Student: The target is an Hpt domain-containing protein from Myxococcia: MSERKPPIRSTQEDVPDLVQAIDRFVIGLAERIDAIQDAELQASLAELGRLAGALAGDADRLGYPGLALVARNAVSASTDGKRDAVQDAVVELTEIAQRVRQGHRGAA
The starting nanobody, numbered sequentially, is: DVQLQASGGGSVQAGGSLRLSCVASQNGSLSPFAGWYRQVPGSQRERVALILDRYTAFAGSVEGRFTISRDNAKNSIYLQMNNLKPEDSAVYYCRAYSEYDYWGQGTQVTVSS

Here is the predicted structure of the unmutated complex.
Amino acid sequence: MSERKPPIRSTQEDVPDLVQAIDRFVIGLAERIDAIQDAELQASLAELGRLAGALAGDADRLGYPGLALVARNAVSASTDGKRDAVQDAVVELTEIAQRVRQGHRGAA
Amino acid sequence: DVQLQASGGGSVQAGGSLRLSCVASQNGSLSPFAGWYRQVPGSQRERVALILDRYTAFAGSVEGRFTISRDNAKNSIYLQMNNLKPEDSAVYYCRAYSEYDYWGQGTQVTVSS
């Protein structure tokens, strides 16, 4: 079974005042995801929650509601100490981040 | 089209080991995401193990008993399953995900007590 996963574009991409902020966010997204992955590997759930919370806020503001939702799920899972749920959220964040890069103009 | 072929299943007594293999028909198709899922009849597939570049994740029920690896030269991933339990009996599916979501046909693992 195979299905194409569509790129994800910002819902705010046509807002001139946000263009540069969106660009910086997408460019830096891989490093933020790497940091969240590192926190999970180290079982640093408090740090993971902090990083995911900051990511969720930026994603909401910059027009990535799906990314924000998954990031908030990671915060909730980390708060509850549910490691399998945290791992599932980290995987989904990584997947969504790839689609965000694919959808952004000028992303390599 | 990319095809994933899973193999290595079989029957084993509890406490035994098996090694599953998944071979992709095209180079690079097991990146960035590849992994193993399992399913018993009547249930949803569940994640067993996932490998990205250097990040791995395991279901809590298999942590410490299973390991996952990737061999890019052979376009393959492997699941080493040690100290198998009857609860590990299932059809095991490999998955690769990038722009497309690919699934193998599955290989049966049966663990008898």

Tutor: All structures and binding effects here are computed rather than measured, and may be mistaken.

Student: In the binder's CDR3, Tyr97 packs against target Lys5 and Glu95. What does Tyr97Ser do?

Tutor: Predicted affinity is higher, so this becomes the running best. Ser97 hydrogen-bonds to both residues, suggesting that a small polar group suits this charged spot. Binder Tyr100 gains contact with target Ser2 and Glu3, while binder Asp101 loses its backbone bond to Glu3.

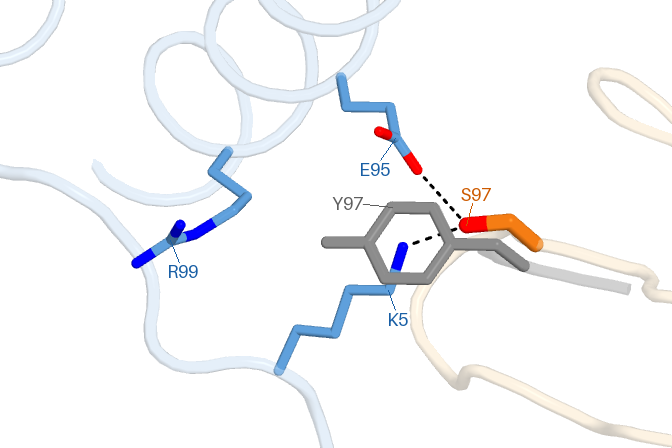
Tyr97Ser near target Lys5, Glu95 and Arg99, with the old side chain gray, the new one orange and target residues blue. Only one of the repeated predictions is pictured each time, with dashes for its possible hydrogen bonds; the text counts only contacts that most of the models share.

Student: In CDR2, Tyr55 lies against target Gln37, Leu41 and Val90 and hydrogen-bonds to Glu40. Thr56 grazes Leu41, and Ala57 touches Gln87. How about Tyr55Trp, Thr56Val and Ala57Leu?

Tutor: The modelled interface improves, and all three are carried forward. Trp55 keeps the Glu40 bond and trades Leu41 for Val91, while the other two keep their partners. Extra hydrophobic surface may suit these helices, but no single edit can be credited.

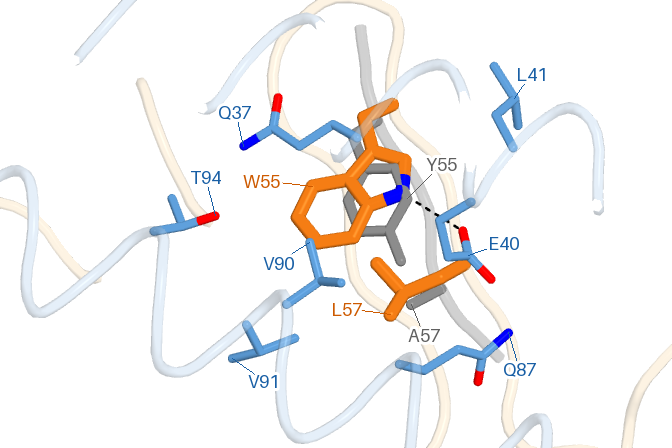
Tyr55Trp and Ala57Leu with target Gln37, Glu40, Leu41, Gln87, Val90 and Val91.

Student: This variant combines Arg54Lys, Trp55Gln, Ser97Glu and Ser98Asn. Arg54 forms a salt bridge with target Asp38, Trp55 covers Val90 and Val91, Ser97 bonds to Lys5 and Glu95, and Ser98's backbone bonds to Lys5.

Tutor: It is predicted to bind far more weakly, with no dependable placement on the target. Losing the large ring or putting a negative charge beside target Glu95 could be responsible.

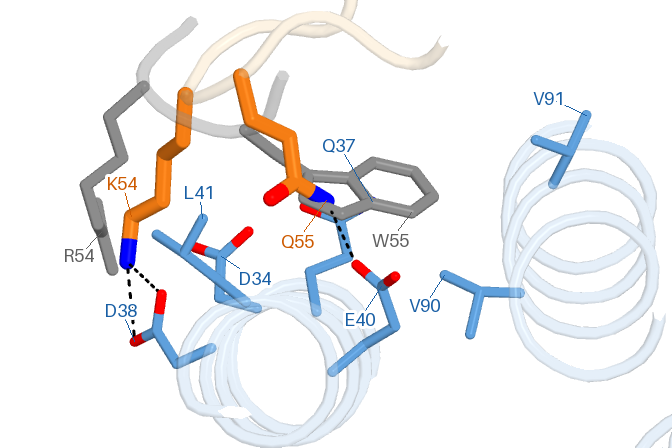
Trp55Gln and Arg54Lys near target Gln37, Asp38, Glu40, Val90 and Val91.

Student: What about Tyr102Arg alone? That CDR3 tyrosine rests on target Ser2.

Tutor: Predicted affinity is much lower, and the binder's position becomes uncertain. A positive charge may be unwelcome near the target's Arg4 and Lys5, though the Ser2 contact alone doesn't explain such a drop.

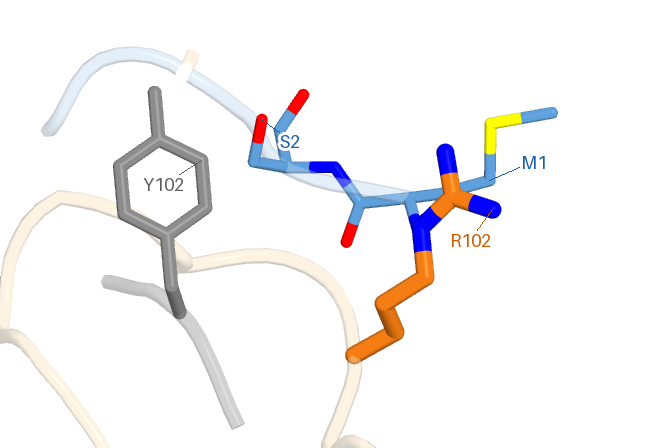
Tyr102Arg overlaid on the running best's pose, beside target Met1 and Ser2.

Student: Leu57 sits against target Gln87. How does Leu57Tyr fare?

Tutor: The modelled interface deteriorates sharply. Tyr57 touches Glu40 as well as Gln87, but binder Ser97 loses its bond to target Glu95. The ring may be too bulky here, shifting the binder.

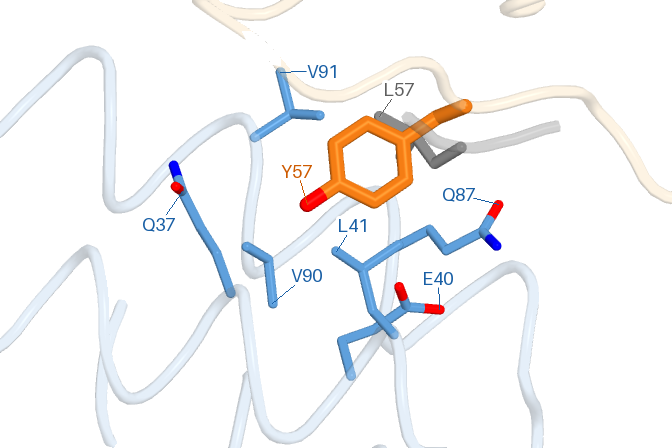
Leu57Tyr among target Gln37, Glu40, Leu41, Gln87, Val90 and Val91.

Student: Take Arg54Gly, Leu57Ile, Glu99Tyr and Asp101Ser. Arg54 pairs with target Asp38, and Leu57 meets Gln87. In CDR3, Glu99 has a salt bridge to Arg4, a backbone bond to Lys5 and contact with Gln102, while Asp101 leans on Lys5.

Tutor: Predicted affinity falls steeply, and no convincing complex emerges. Removing acidic side chains near the target's basic tail is a plausible cause, though the CDR2 edits may contribute.

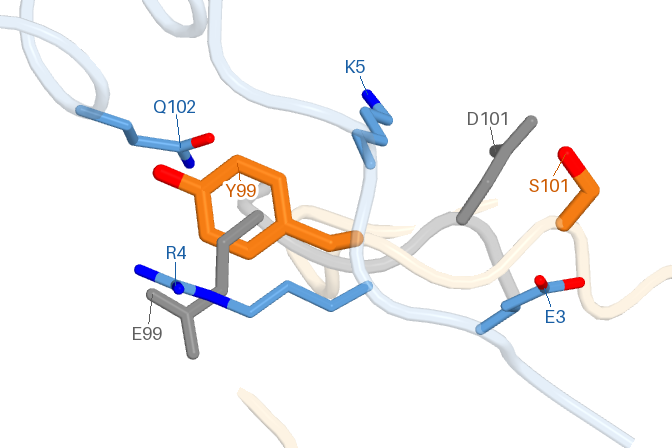
Glu99Tyr and Asp101Ser overlaid on the running best's pose, near target Glu3, Arg4, Lys5 and Gln102.

Student: And Phe58Trp, Glu99Arg and Tyr100Phe? Phe58 brushes target Asp84 and Gln87, Glu99 pairs with Arg4, and Tyr100 lies along Ser2, Glu3 and Arg4.

Tutor: This variant is predicted to bind much more weakly and has no reliable pose. Glu99Arg could turn attraction to Arg4 into repulsion, but its effect isn't isolated.

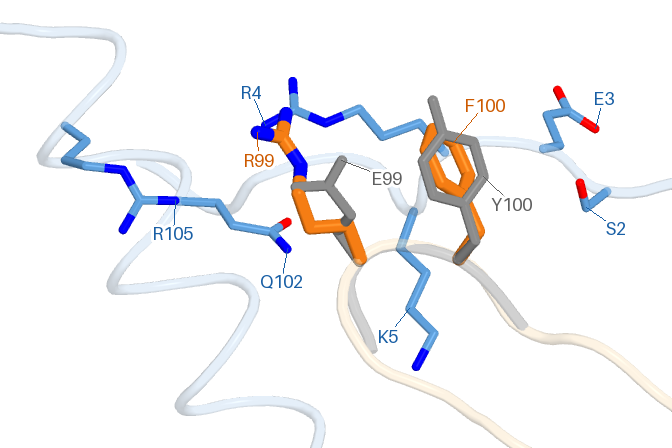
Glu99Arg and Tyr100Phe overlaid on the running best's pose, near target Ser2, Glu3, Arg4, Lys5 and Arg105.

Student: Arg54Lys, Ser98Ala and Tyr100Asp alter the residues touching target Asp38, Lys5 and the Ser2 to Arg4 stretch, respectively. What happens?

Tutor: The modelled interface deteriorates badly, leaving the arrangement unresolved. One possibility is that Asp100 gives up the ring's packing while bringing a negative charge near target Glu3.

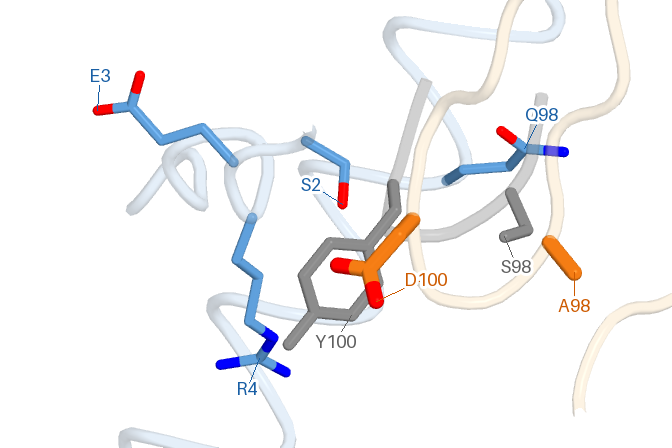
Tyr100Asp and Ser98Ala overlaid on the running best's pose, near target Ser2, Glu3, Arg4 and Gln98.

Student: Arg54Tyr on its own replaces the salt-bridge partner of target Asp38. With what result?

Tutor: Predicted affinity is about the same, and the running best keeps arginine. Tyr54 packs against Asp38 and hydrogen-bonds to it, so a neutral donor can apparently stand in for the charge.

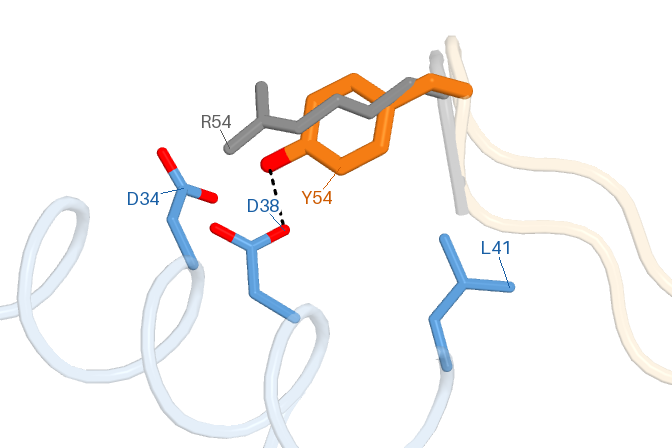
Arg54Tyr beside target Asp34, Asp38 and Leu41.

Student: Ser98 bonds to target Lys5 through its backbone. Does Ser98Thr matter?

Tutor: The modelled interface is essentially unchanged, and the edit isn't adopted here. Thr98 makes the same bond, presumably because the added methyl leaves the backbone undisturbed.

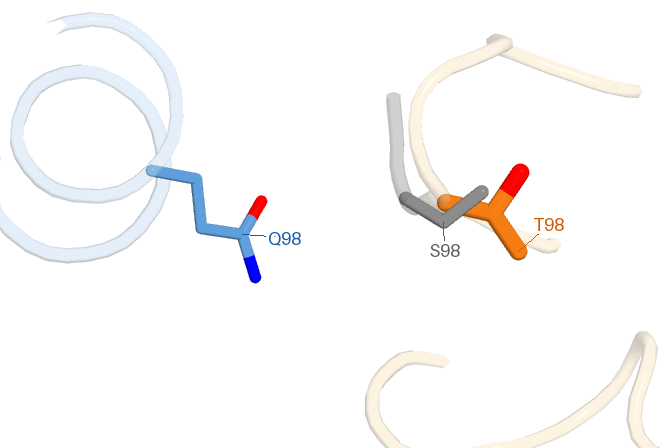
Ser98Thr near target Gln98.

Student: Consider Phe33Val, Leu52Val, Arg54Leu and Ser98Val. CDR1's Phe33 packs against target Val91, Thr94 and Glu95, and CDR2's Leu52 skims Gln37 and Thr94. Arg54 and Ser98 hold Asp38 and Lys5.

Tutor: Predicted affinity is far lower, with no trustworthy binding position. Valine may be too small to replace the Phe33 ring, and leucine cannot hydrogen-bond to Asp38, but the causes can't be separated.

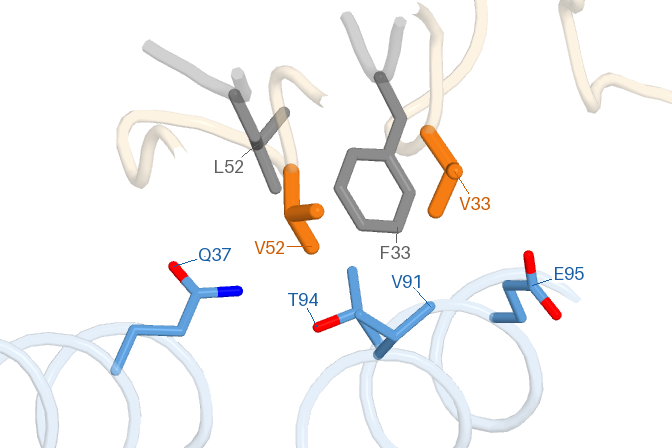
Phe33Val and Leu52Val near target Gln37, Val91, Thr94 and Glu95.

Student: What of Ser29Val, Pro32Met, Leu52Val and Ser98Thr? The first two, in CDR1, have no lasting target contact. Leu52 only skims Gln37 and Thr94, and Ser98 has its backbone bond to Lys5.

Tutor: The variant is predicted to bind more tightly and becomes the running best. Contacts at the edited positions stay as they were, but binder Trp55 now also packs against target Glu40 and Leu41. The loops may settle differently, though the contacts don't reveal which edit matters.

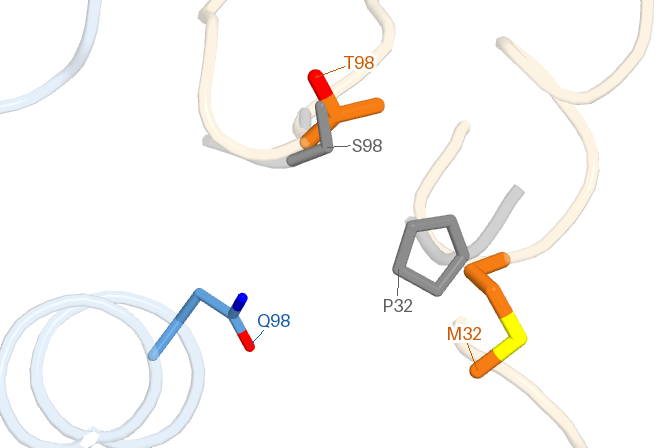
Ser98Thr and Pro32Met, shown with target Gln98.

Student: Back at Tyr102, which rests on target Ser2, what does Tyr102Leu do?

Tutor: Predicted affinity hardly moves, so tyrosine stays. Leu102 only grazes Ser2, and binder Asp101 loses contact with target Lys5. The ring seems dispensable, which suggests that arginine's trouble came from what it added, perhaps its charge.

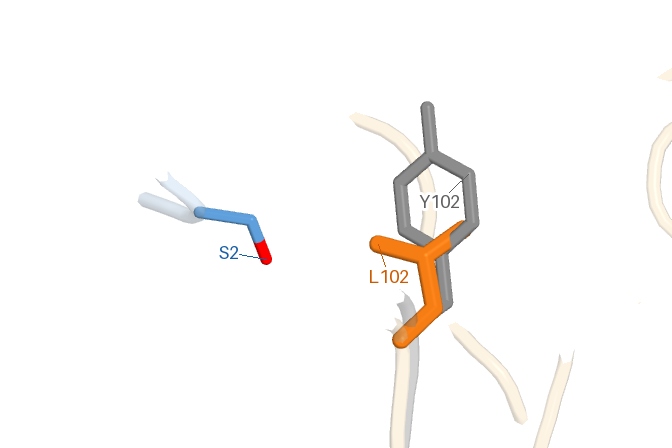
Tyr102Leu beside target Ser2.

Student: How does Phe33Gln fare, replacing the ring against target Val91, Thr94 and Glu95?

Tutor: The modelled interface deteriorates greatly. Gln33 hydrogen-bonds to Glu95 but loses the packing. Binder Arg47, in the framework, picks up target Val91, while both it and binder Phe58 lose their bonds to Gln87. A polar contact apparently cannot replace this hydrophobic cover.

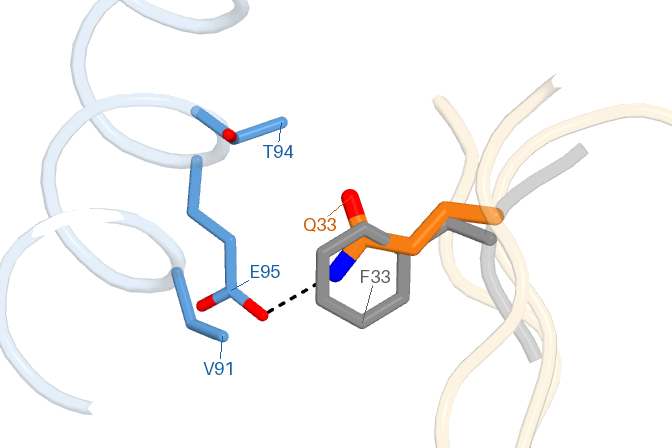
Phe33Gln with target Val91, Thr94 and Glu95.

Student: Now Phe33Tyr, Phe58Val, Ala59Gly and Glu99Arg. Phe33 covers target Val91, Thr94 and Glu95, Phe58's backbone bonds to Gln87, Ala59 lightly touches Asp84 and Gln87, and Glu99 pairs with Arg4.

Tutor: It is predicted to bind far more weakly, without a credible pose. Charge reversal facing Arg4 is again a suspect, but the accompanying edits prevent a firm verdict.

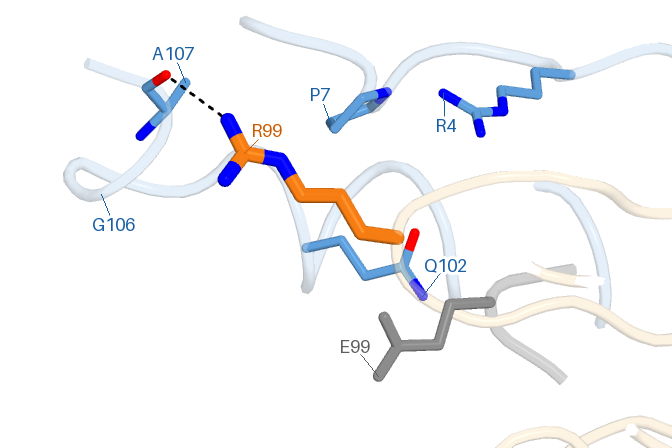
Glu99Arg near target Arg4, Pro7 and Gln102.

Student: And Arg54Trp, Phe58Ser and Arg95Gln? Arg54 pairs with target Asp38, and Phe58's backbone bonds to Gln87. CDR3's Arg95 forms a salt bridge with target Glu95, though it lies near the like-charged Lys5.

Tutor: Predicted affinity is lower, and the running best stands. Trp54 spreads over Asp34, Gln37, Asp38 and Leu41, Ser58 keeps the backbone bond, and Gln95 has no steady partner. Binder Asp101 pairs with Lys5 but approaches target Glu95. Binder Phe33, Arg47 and Trp55 also give up contacts, so the new packing probably fails to repay these losses and the broken salt bridges.

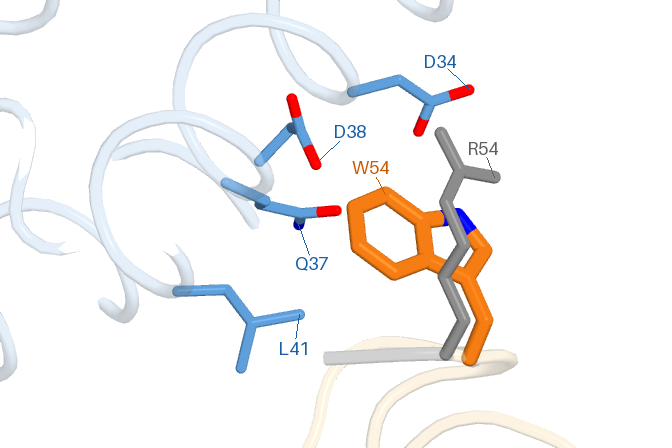
Arg54Trp against target Asp34, Gln37, Asp38 and Leu41.

Student: Which design comes out best overall?

Tutor: The one carrying Ser29Val, Pro32Met, Leu52Val, Tyr55Trp, Thr56Val, Ala57Leu, Tyr97Ser and Ser98Thr. Its interface is confidently modelled, and its predicted affinity is far higher than the starting design's.
Its sequence is: DVQLQASGGGSVQAGGSLRLSCVASQNGVLSMFAGWYRQVPGSQRERVALIVDRWVLFAGSVEGRFTISRDNAKNSIYLQMNNLKPEDSAVYYCRASTEYDYWGQGTQVTVSS

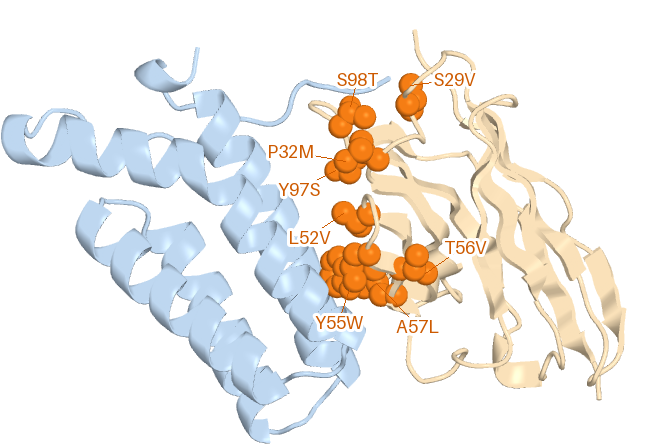
The whole final complex, with the target pale blue, the binder pale orange and side chains that differ from the start as orange spheres.

Student: So what does this target want from a binder?

Tutor: On the helices, the predictions favor hydrophobic rings: binder Phe33 over target Val91 and Thr94, and Trp55 over Leu41, Val90 and Val91, with a bond to Glu40. Position 57 does better with leucine than tyrosine, and position 54 accepts arginine or tyrosine as a donor to target Asp38. Binder Arg47 and Arg95 pair with target Asp88 and Glu95, though neither is tested alone.

At the target's N-terminal tail, they favor a small polar residue at binder position 97, bridging Lys5 and Glu95, and serine or threonine at 98. Keeping binder Glu99 opposite Arg4 and Tyr100 along the tail looks prudent, although that evidence comes from combined edits. The predictions argue against glutamine at 33, tyrosine at 57, arginine at 102 and, less certainly, arginine at 99.